# Substitutions in a minibinder against a DUF4890 protein

The target was a DUF4890 domain-containing protein from Flavobacteriaceae.

Target sequence: MKTNYVALALFLILIQSVNAQKTDAEEMAAYQTKTMTAELNLSEEQKPKVAAINTKYAEESANLINADGSMFGKMGDMKAINKRKNAELEKVLNERQMEKYEDDLAPKMRKHMRKHMMG

Starting binder sequence: SDDDEKELYALIIKILAQLQIFMNIKKNGDDDDDEEAAESIKKTIMKSGDQLKQKFPKNDEVKAFLSYVLMVLIFA

The two are predicted to dock like this:
């Protein structure tokens, strides 16, 4: 009986957080673009292209997370989304920028976003 | 329906406990045993989540909860 009320309260709190996911995707894309601009020294020509790529894939990721499907299936589909994102970024970033993005910056940004969800 | 409600909350509590363990390992762990434990728990969470979805496939609150769980696992 008591466990049901605590679990229900935690469940409702978590549902409220998930309902803001559309806004979170826009904020995630903005964070990624700002960080990449600064850390990769993006040119004025690169900035809008990177922003568009980040926005596109943040929206695709959010749609996938909220779609019907198994968690195992969605994890595989998320891997495919990330692969396509990296392929598009490779067309915009030079070789040195892409290497720093994949090896250093993307892992750091993922950890930062994890702290936002864990916090 | 009363038995279904008890089962729903039992599965949610189980997944939340597994998530807490997973997040603690990701925060504090840094060796091969910790990485293996984190990966094992991640798979267990995904199995438990798919079990919950299968049991309550039209429950919107379950759908929202599992979306949150999936986000935590993706960005860990």
């Amino acid at each position: 009986m008591k466990t049901n009320y605590v679990a229900l309260a935690l469940f409702l709190i978590l549902i409220q957080s998930v309902n803001a996911q559309k806004t979170d995707a826009e904020e995630m894309a903005a964070y990624q673009t700002k960080t990449m601009t600064a850390e990769l020294n993006l040119s004025e020509e690169q900035k809008p292209k990177v922003a568009a790529i980040n926005t596109k894939y943040a929206e695709e990721s959010a749609n996938l997370i909220n779609a019907d499907g198994s968690m195992f299936g969605k994890m595989g589909d998320m891997k495919a989304i990330n692969k396509r994102k990296n392929a598009e970024l490779e067309k915009v970033l030079n070789e040195r920028q892409m290497e720093k993005y994949e090896d250093d910056l993307a892992p750091k940004m993922r950890k930062h976003m994890r702290k936002h969800m864990m916090g | 329906s009363d038995d279904d409600e008890k089962e729903l909350y039992a599965l949610i509590i189980k997944i939340l406990a597994q998530l807490q363990i997973f997040m603690n390992i990701k925060k504090n762990g840094d060796d091969d045993d910790d990485e293996e434990a984190a990966e094992s728990i991640k798979k267990t969470i995904m199995k438990s989540g798919d079990q919950l979805k299968q049991k309550f496939p039209k429950n919107d609150e379950v759908k929202a909860f599992l979306s949150y769980v999936l986000m935590v696992l993706i960005f860990a």

None of these binders was made or assayed; all structures and binding effects are computed predictions.

## Round 1: Lys27→Glu and Glu61→Val

Per the model, Lys27→Glu with Glu61→Val probably enhanced recognition of the target. On binder helix 1, Lys27 had lacked a steady partner, whereas Glu27 formed a salt bridge with target Arg114. On helix 3, Val61 gave up the contacts Glu61 had made with target Phe11 and Ile15. The new charge pair plausibly helped, although neither substitution was tried alone. This design became the template, the best so far and the basis for further changes.

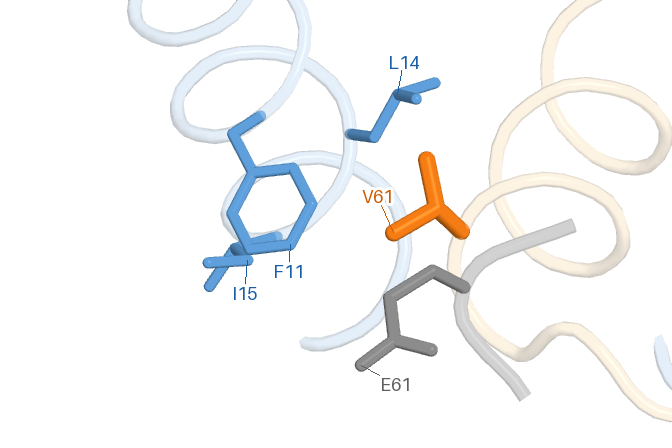
Binder Glu61→Val near target Phe11, Leu14 and Ile15, with the old side chain gray, the new one orange and target residues blue. In every panel, a dashed line is a polar contact in that particular model; the text counts only contacts that most of the models share.

## Round 2: Tyr9→Phe, Ile12→Leu and Val69→Thr

In the presence of Tyr9→Phe, Ile12→Leu and Val69→Thr, predicted binding appeared unaffected. On binder helix 1, Phe9 reached target Ala7 where tyrosine had no stable contact, and position 12 stayed unengaged. On helix 3, Thr69 met target Met71 as the similarly shaped valine had. The template was retained.

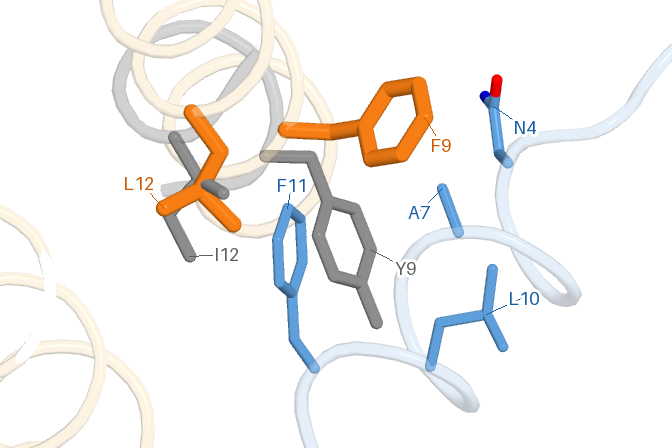
Binder Tyr9→Phe and Ile12→Leu with target Asn4, Ala7, Leu10 and Phe11.

## Round 3: Met46→Phe and Phe75→Tyr

The affinity prediction for Met46→Phe with Phe75→Tyr was a steep decline from the template. On binder helix 2, Phe46 kept methionine's partners, target Met71, Phe72 and Met75. At the end of helix 3, Tyr75 still lay against target Met28, Met113 and Met117, but held target Arg114 only through a backbone hydrogen bond, losing the packing there. A rigid ring at 46 or a hydroxyl at 75 may have suited these methionine-rich surfaces poorly. Both were discarded.

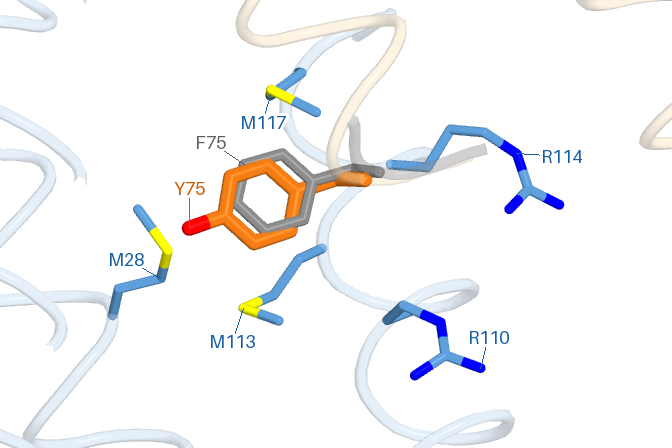
Binder Phe75→Tyr with target Met28, Met113, Arg114 and Met117.

## Round 4: Met23→Leu and Val61→Ile

According to the model, Met23→Leu with Val61→Ile probably left recognition intact. Leu23 on binder helix 1 took over methionine's contact with target Met118, one hydrophobic side chain standing in for another. Ile61, like valine, found no lasting partner. The template did not change.

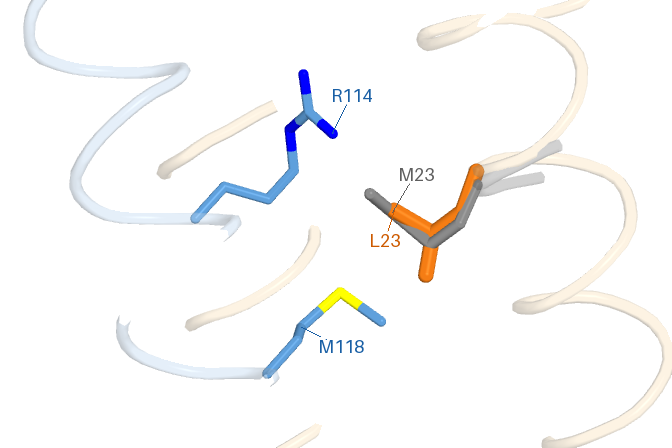
Binder Met23→Leu with target Arg114 and Met118.

## Round 5: Met23→Leu and Ser67→Lys

With Met23→Leu and Ser67→Lys present, modelled binding appeared enhanced. Binder Leu23 now touched target Arg114 as well as Met118. On helix 3, Ser67 had hydrogen-bonded to the backbone of target Ile65; the longer Lys67 rested against that residue and hydrogen-bonded to target Asn66.

Since Leu23 had brought no gain in its previous pairing, lysine, with its nonpolar stem and polar tip, was the likelier contributor. Both substitutions entered the template.

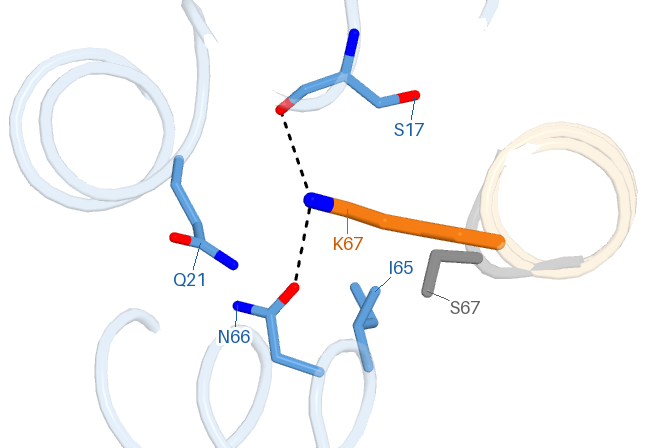
Binder Ser67→Lys with target Ser17, Gln21, Ile65 and Asn66.

## Round 6: Ile74→Leu and Phe75→Glu

For Ile74→Leu with Phe75→Glu, computed affinity fell far below the template's. On binder helix 3, Leu74 preserved contact with target Ile65 and Met78 and added Met75. Glu75 stayed beside target Arg114 but lost the ring's contacts with target Met28 and Met113. Placing a carboxylate at this largely hydrophobic site was probably costly despite the nearby arginine, though Leu74 may have contributed. Neither was kept.

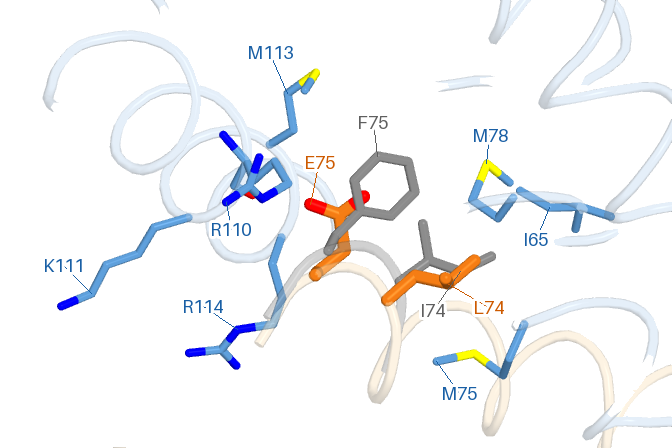
Binder Phe75→Glu and Ile74→Leu with target Ile65, Met75, Met78, Met113 and Arg114.

## Round 7: Lys53→Tyr, Asp60→Pro and Met71→Ile

Per the model, Lys53→Tyr, Asp60→Pro and Met71→Ile probably left recognition as it was. Lys53 on binder helix 2 had touched target Gly69 and formed a salt bridge with target Asp68; tyrosine only grazed them, suggesting that the bridge was dispensable. On binder helix 3, position 60 remained unengaged, and Ile71 preserved contact with target Ile65 and Met117. The template stood.

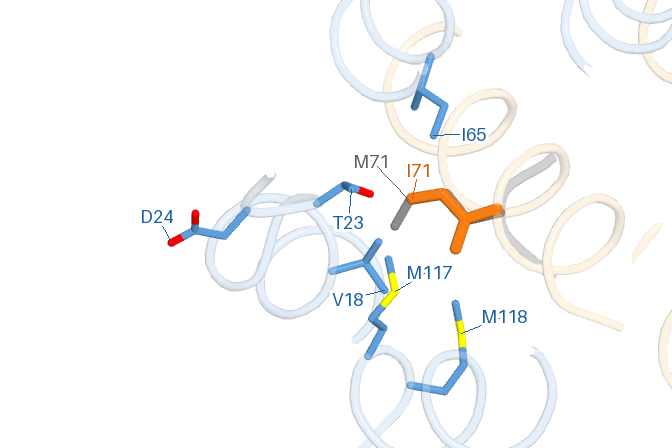
Binder Met71→Ile with target Val18, Ile65, Met117 and Met118.

## Round 8: Met46→Leu and Gln51→Glu

In the presence of Met46→Leu and Gln51→Glu, predicted binding appeared essentially unchanged. On binder helix 2, leucine covered target Met71, Phe72 and Met75 as methionine had, consistent with their similar size and hydrophobicity. Position 51 had no steady partner before or after. Neither substitution was adopted in this round.

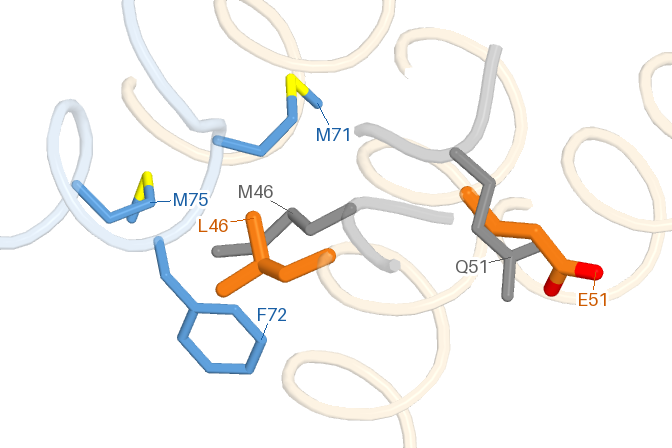
Binder Met46→Leu and Gln51→Glu with target Met71, Phe72 and Met75.

## Round 9: Leu23→Tyr, Glu27→Gln and Ala76→Gly

Predicted affinity with Leu23→Tyr, Glu27→Gln and Ala76→Gly declined from the template. Binder Glu27 had formed salt bridges with target Arg114 and Lys115, whereas neutral Gln27 merely brushed Lys115. Tyr23 kept leucine's contacts with target Arg114 and Met118, and the binder's terminal residue 76 remained marginal. Losing the charge was the most evident explanation, though it was not isolated. The set was dropped.

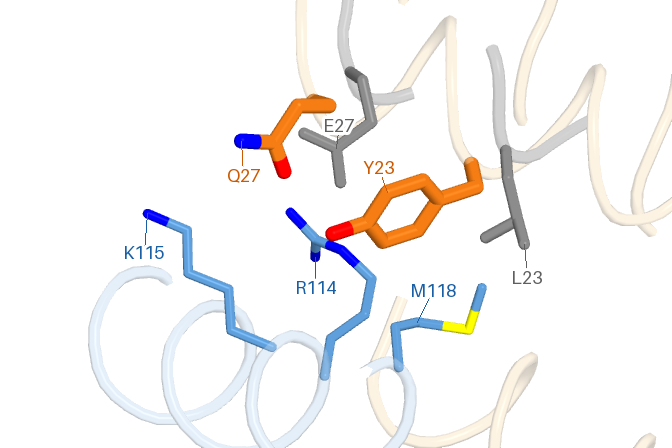
Binder Leu23→Tyr and Glu27→Gln with target Arg114, Lys115 and Met118.

## Round 10: Met46→Leu, Leu70→Ile and Ala76→Ser

The model indicated that Met46→Leu, Leu70→Ile and Ala76→Ser probably enhanced recognition. Binder Leu46 again kept methionine's partners. Ile70 on helix 3 retained target Met71, Lys74 and Met75 but released Ile65, while Ser76 skimmed target Arg110 as well as Arg114.

Elsewhere, binder Leu66 gained contact with target Met71, and binder Met71 switched from target Met117 to Met118. Subtle repacking may have helped, but the contacts singled out no cause. All three substitutions joined the template.

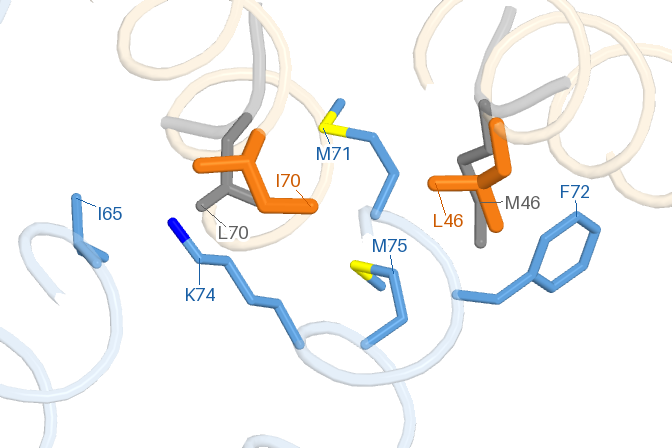
Binder Leu70→Ile and Met46→Leu with target Ile65, Met71, Phe72, Lys74 and Met75.

## Round 11: Asp2→Glu and Lys53→Tyr

With Asp2→Glu and Lys53→Tyr in place, computed binding appeared unaffected. Binder position 2, at the start of helix 1, engaged the target in neither form. Tyr53 lay against target Ser70 in addition to lysine's partner, Gly69, so a wider contact brought no evident benefit. The template was left alone.

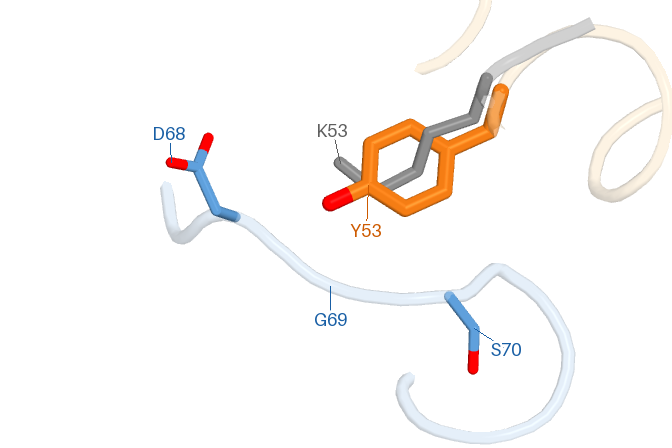
Binder Lys53→Tyr with target Asp68, Gly69 and Ser70.

## Round 12: Leu16→Ile and Leu66→Lys

The affinity prediction for Leu16→Ile with Leu66→Lys was a large drop from the template. Ile16 on binder helix 1 acquired a contact with target Phe11, and Lys66 on helix 3 stayed against target Met71. The contacts alone did not explain the drop, but holding a charge against methionine may have cost lysine its surrounding water without compensation. The pair was rejected.

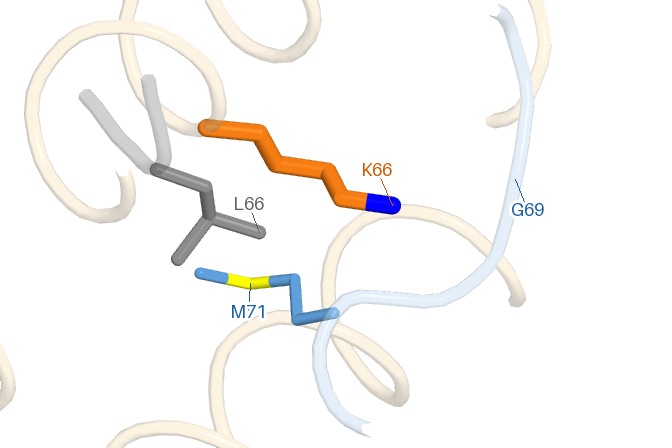
Binder Leu66→Lys with target Gly69 and Met71.

## Round 13: Leu46→Trp and Ile74→Leu

Per the model, Leu46→Trp with Ile74→Leu probably impaired recognition severely. Trp46 still met target Met71, Phe72 and Met75, but the binder shifted position. Its Leu74 lost target Ile65, and its Ile70 lost target Lys74 and Met75. The bulky indole may have displaced the binder; however, Leu74 had also featured in the steep loss of round 6, so the cause stayed ambiguous. Neither was carried forward.

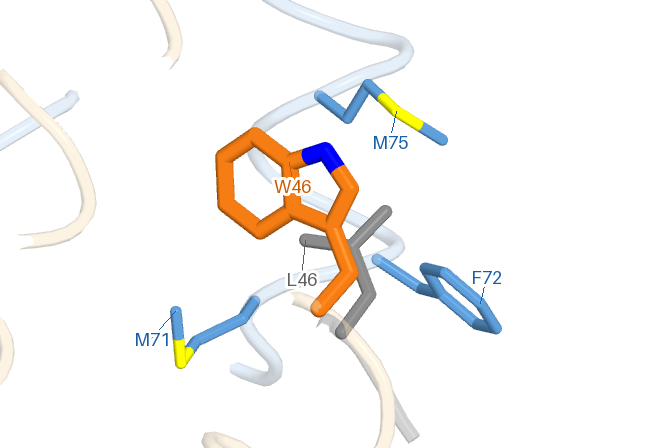
Binder Leu46→Trp with target Met71, Phe72 and Met75.

## Round 14: Leu46→Asn and Lys53→Gln

In the presence of Leu46→Asn and Lys53→Gln, predicted binding appeared greatly diminished. Binder Asn46 touched target Met71 and Phe72 but no longer Met75. Gln53 hydrogen-bonded to the backbone of target Gly69, where lysine had simply rested. Because position 53 had tolerated change before, a polar amide on the hydrophobic patch was the likelier liability. The template was retained.

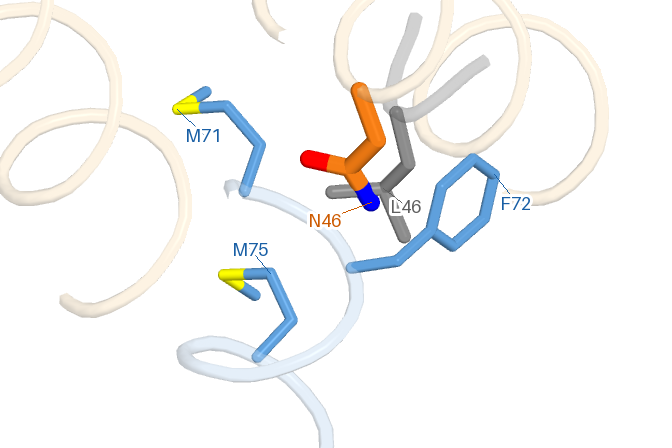
Binder Leu46→Asn with target Met71, Phe72 and Met75.

## Round 15: Lys43→His and Asp50→Tyr

For Lys43→His with Asp50→Tyr, modelled affinity declined sharply from the template. Asp50 on binder helix 2 had nestled against target Ser70 and Met71 and hydrogen-bonded to the backbone of target Met71 and Phe72. Tyr50 kept none of this, although His43 made fuller contact with target Phe72 than lysine had. Aspartate suits the exposed backbone amides at the start of a helix, and losing such a cap probably mattered. Both changes were discarded.

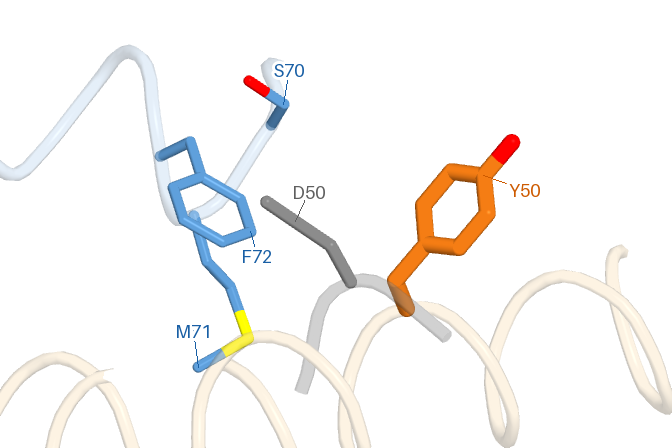
Binder Asp50→Tyr with target Ser70, Met71 and Phe72.

## Round 16: Leu66→Gln and Tyr68→His

According to the model, Leu66→Gln with Tyr68→His probably impaired recognition. On binder helix 3, Gln66 remained against target Met71, while His68 only grazed target Ile15 and Met118, the latter having been tyrosine's partner. Each change put a more polar group beside a methionine, so either could have been responsible. The template stood.

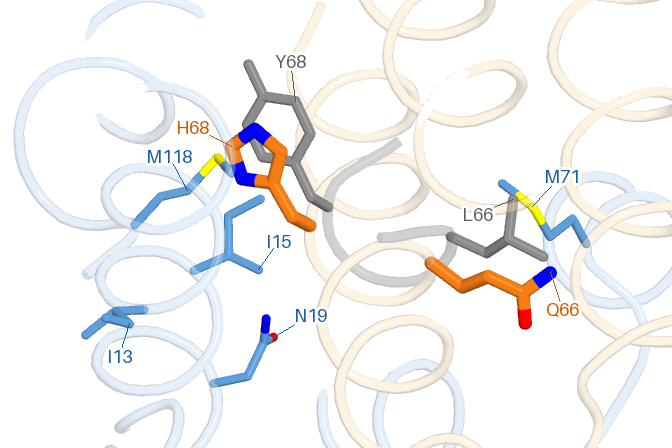
Binder Tyr68→His and Leu66→Gln with target Ile15, Met71 and Met118.

## Round 17: Ala64→Glu, Leu66→Tyr and Ser76→Pro

With Ala64→Glu, Leu66→Tyr and Ser76→Pro, predicted binding appeared much weaker. In the template, Ala64 on helix 3 had no stable partner, Leu66 touched target Met71, and Ser76 lay at the fringe of the interface. The variant could not be placed reliably on the target, so no new contacts could explain the result. It was set aside.

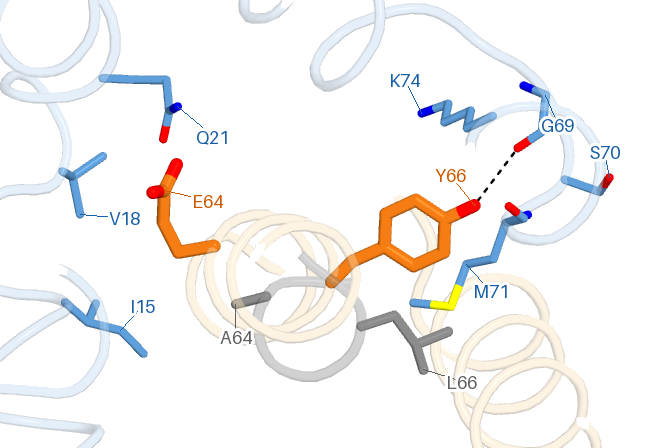
Binder Leu66→Tyr and Ala64→Glu with target Ile15, Val18, Gly69 and Met71.

## Round 18: Glu27→Asp, Lys47→Ser and Leu66→Gln

Computed affinity for Glu27→Asp, Lys47→Ser and Leu66→Gln fell below the template's. The binder's shorter Asp27 kept the salt bridge to target Arg114 and touched Lys111, but lost the bridge to Lys115. Position 47 on helix 2 still only brushed target Phe72, and Gln66 again faced target Met71. Reduced reach at 27, polarity at 66, or both may have mattered. None was adopted.

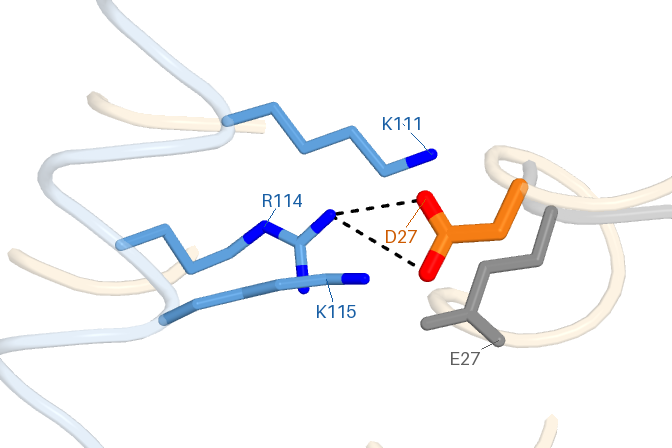
Binder Glu27→Asp with target Lys111, Arg114 and Lys115.

## The resulting design and what the target favored

The best design was the template from round 10, predicted to bind far better than the start and with a confidently modelled interface. It carried Met23→Leu, Lys27→Glu, Met46→Leu, Glu61→Val, Ser67→Lys, Leu70→Ile and Ala76→Ser.

Final binder sequence: SDDDEKELYALIIKILAQLQIFLNIKENGDDDDDEEAAESIKKTILKSGDQLKQKFPKNDVVKAFLKYVIMVLIFS

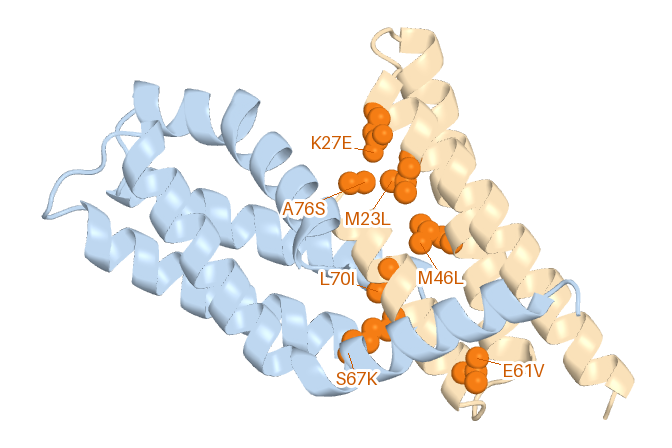
The final complex, with the target pale blue, the binder pale orange and side chains that differ from the start as orange spheres.

Because substitutions came in groups, preferences at single positions remain inferences. The predictions favored medium-sized hydrophobic side chains against the target's methionine-rich surface. Binder Leu46, Leu66, Val69, Ile70 and Leu73 covered the patch around target Met71 and Met75, and binder Ile74 met target Ile65 and Met78. Binder Tyr68, Met71 and Val72 gathered around target Met118, while the binder's Phe75 ring lay among target Met28, Arg110, Met113 and Arg114.

Among polar binder residues, the predictions favored Asp50 for the backbone of target Met71 and Phe72, Glu27 for target Arg114 and Lys115, and Lys67 for target Ile65 and Asn66. Binder positions 2, 9, 12, 51, 53 and 60 tolerated the changes tried.

The predictions disfavored binders with an aromatic or polar residue at 46, a charged or polar one at 66, tyrosine at 50, leucine at 74, tyrosine or glutamate at 75, or a neutral or shortened side chain at 27. Overall, they favored hydrophobic residues of matching size, bordered by polar groups with the charge and reach to meet specific partners.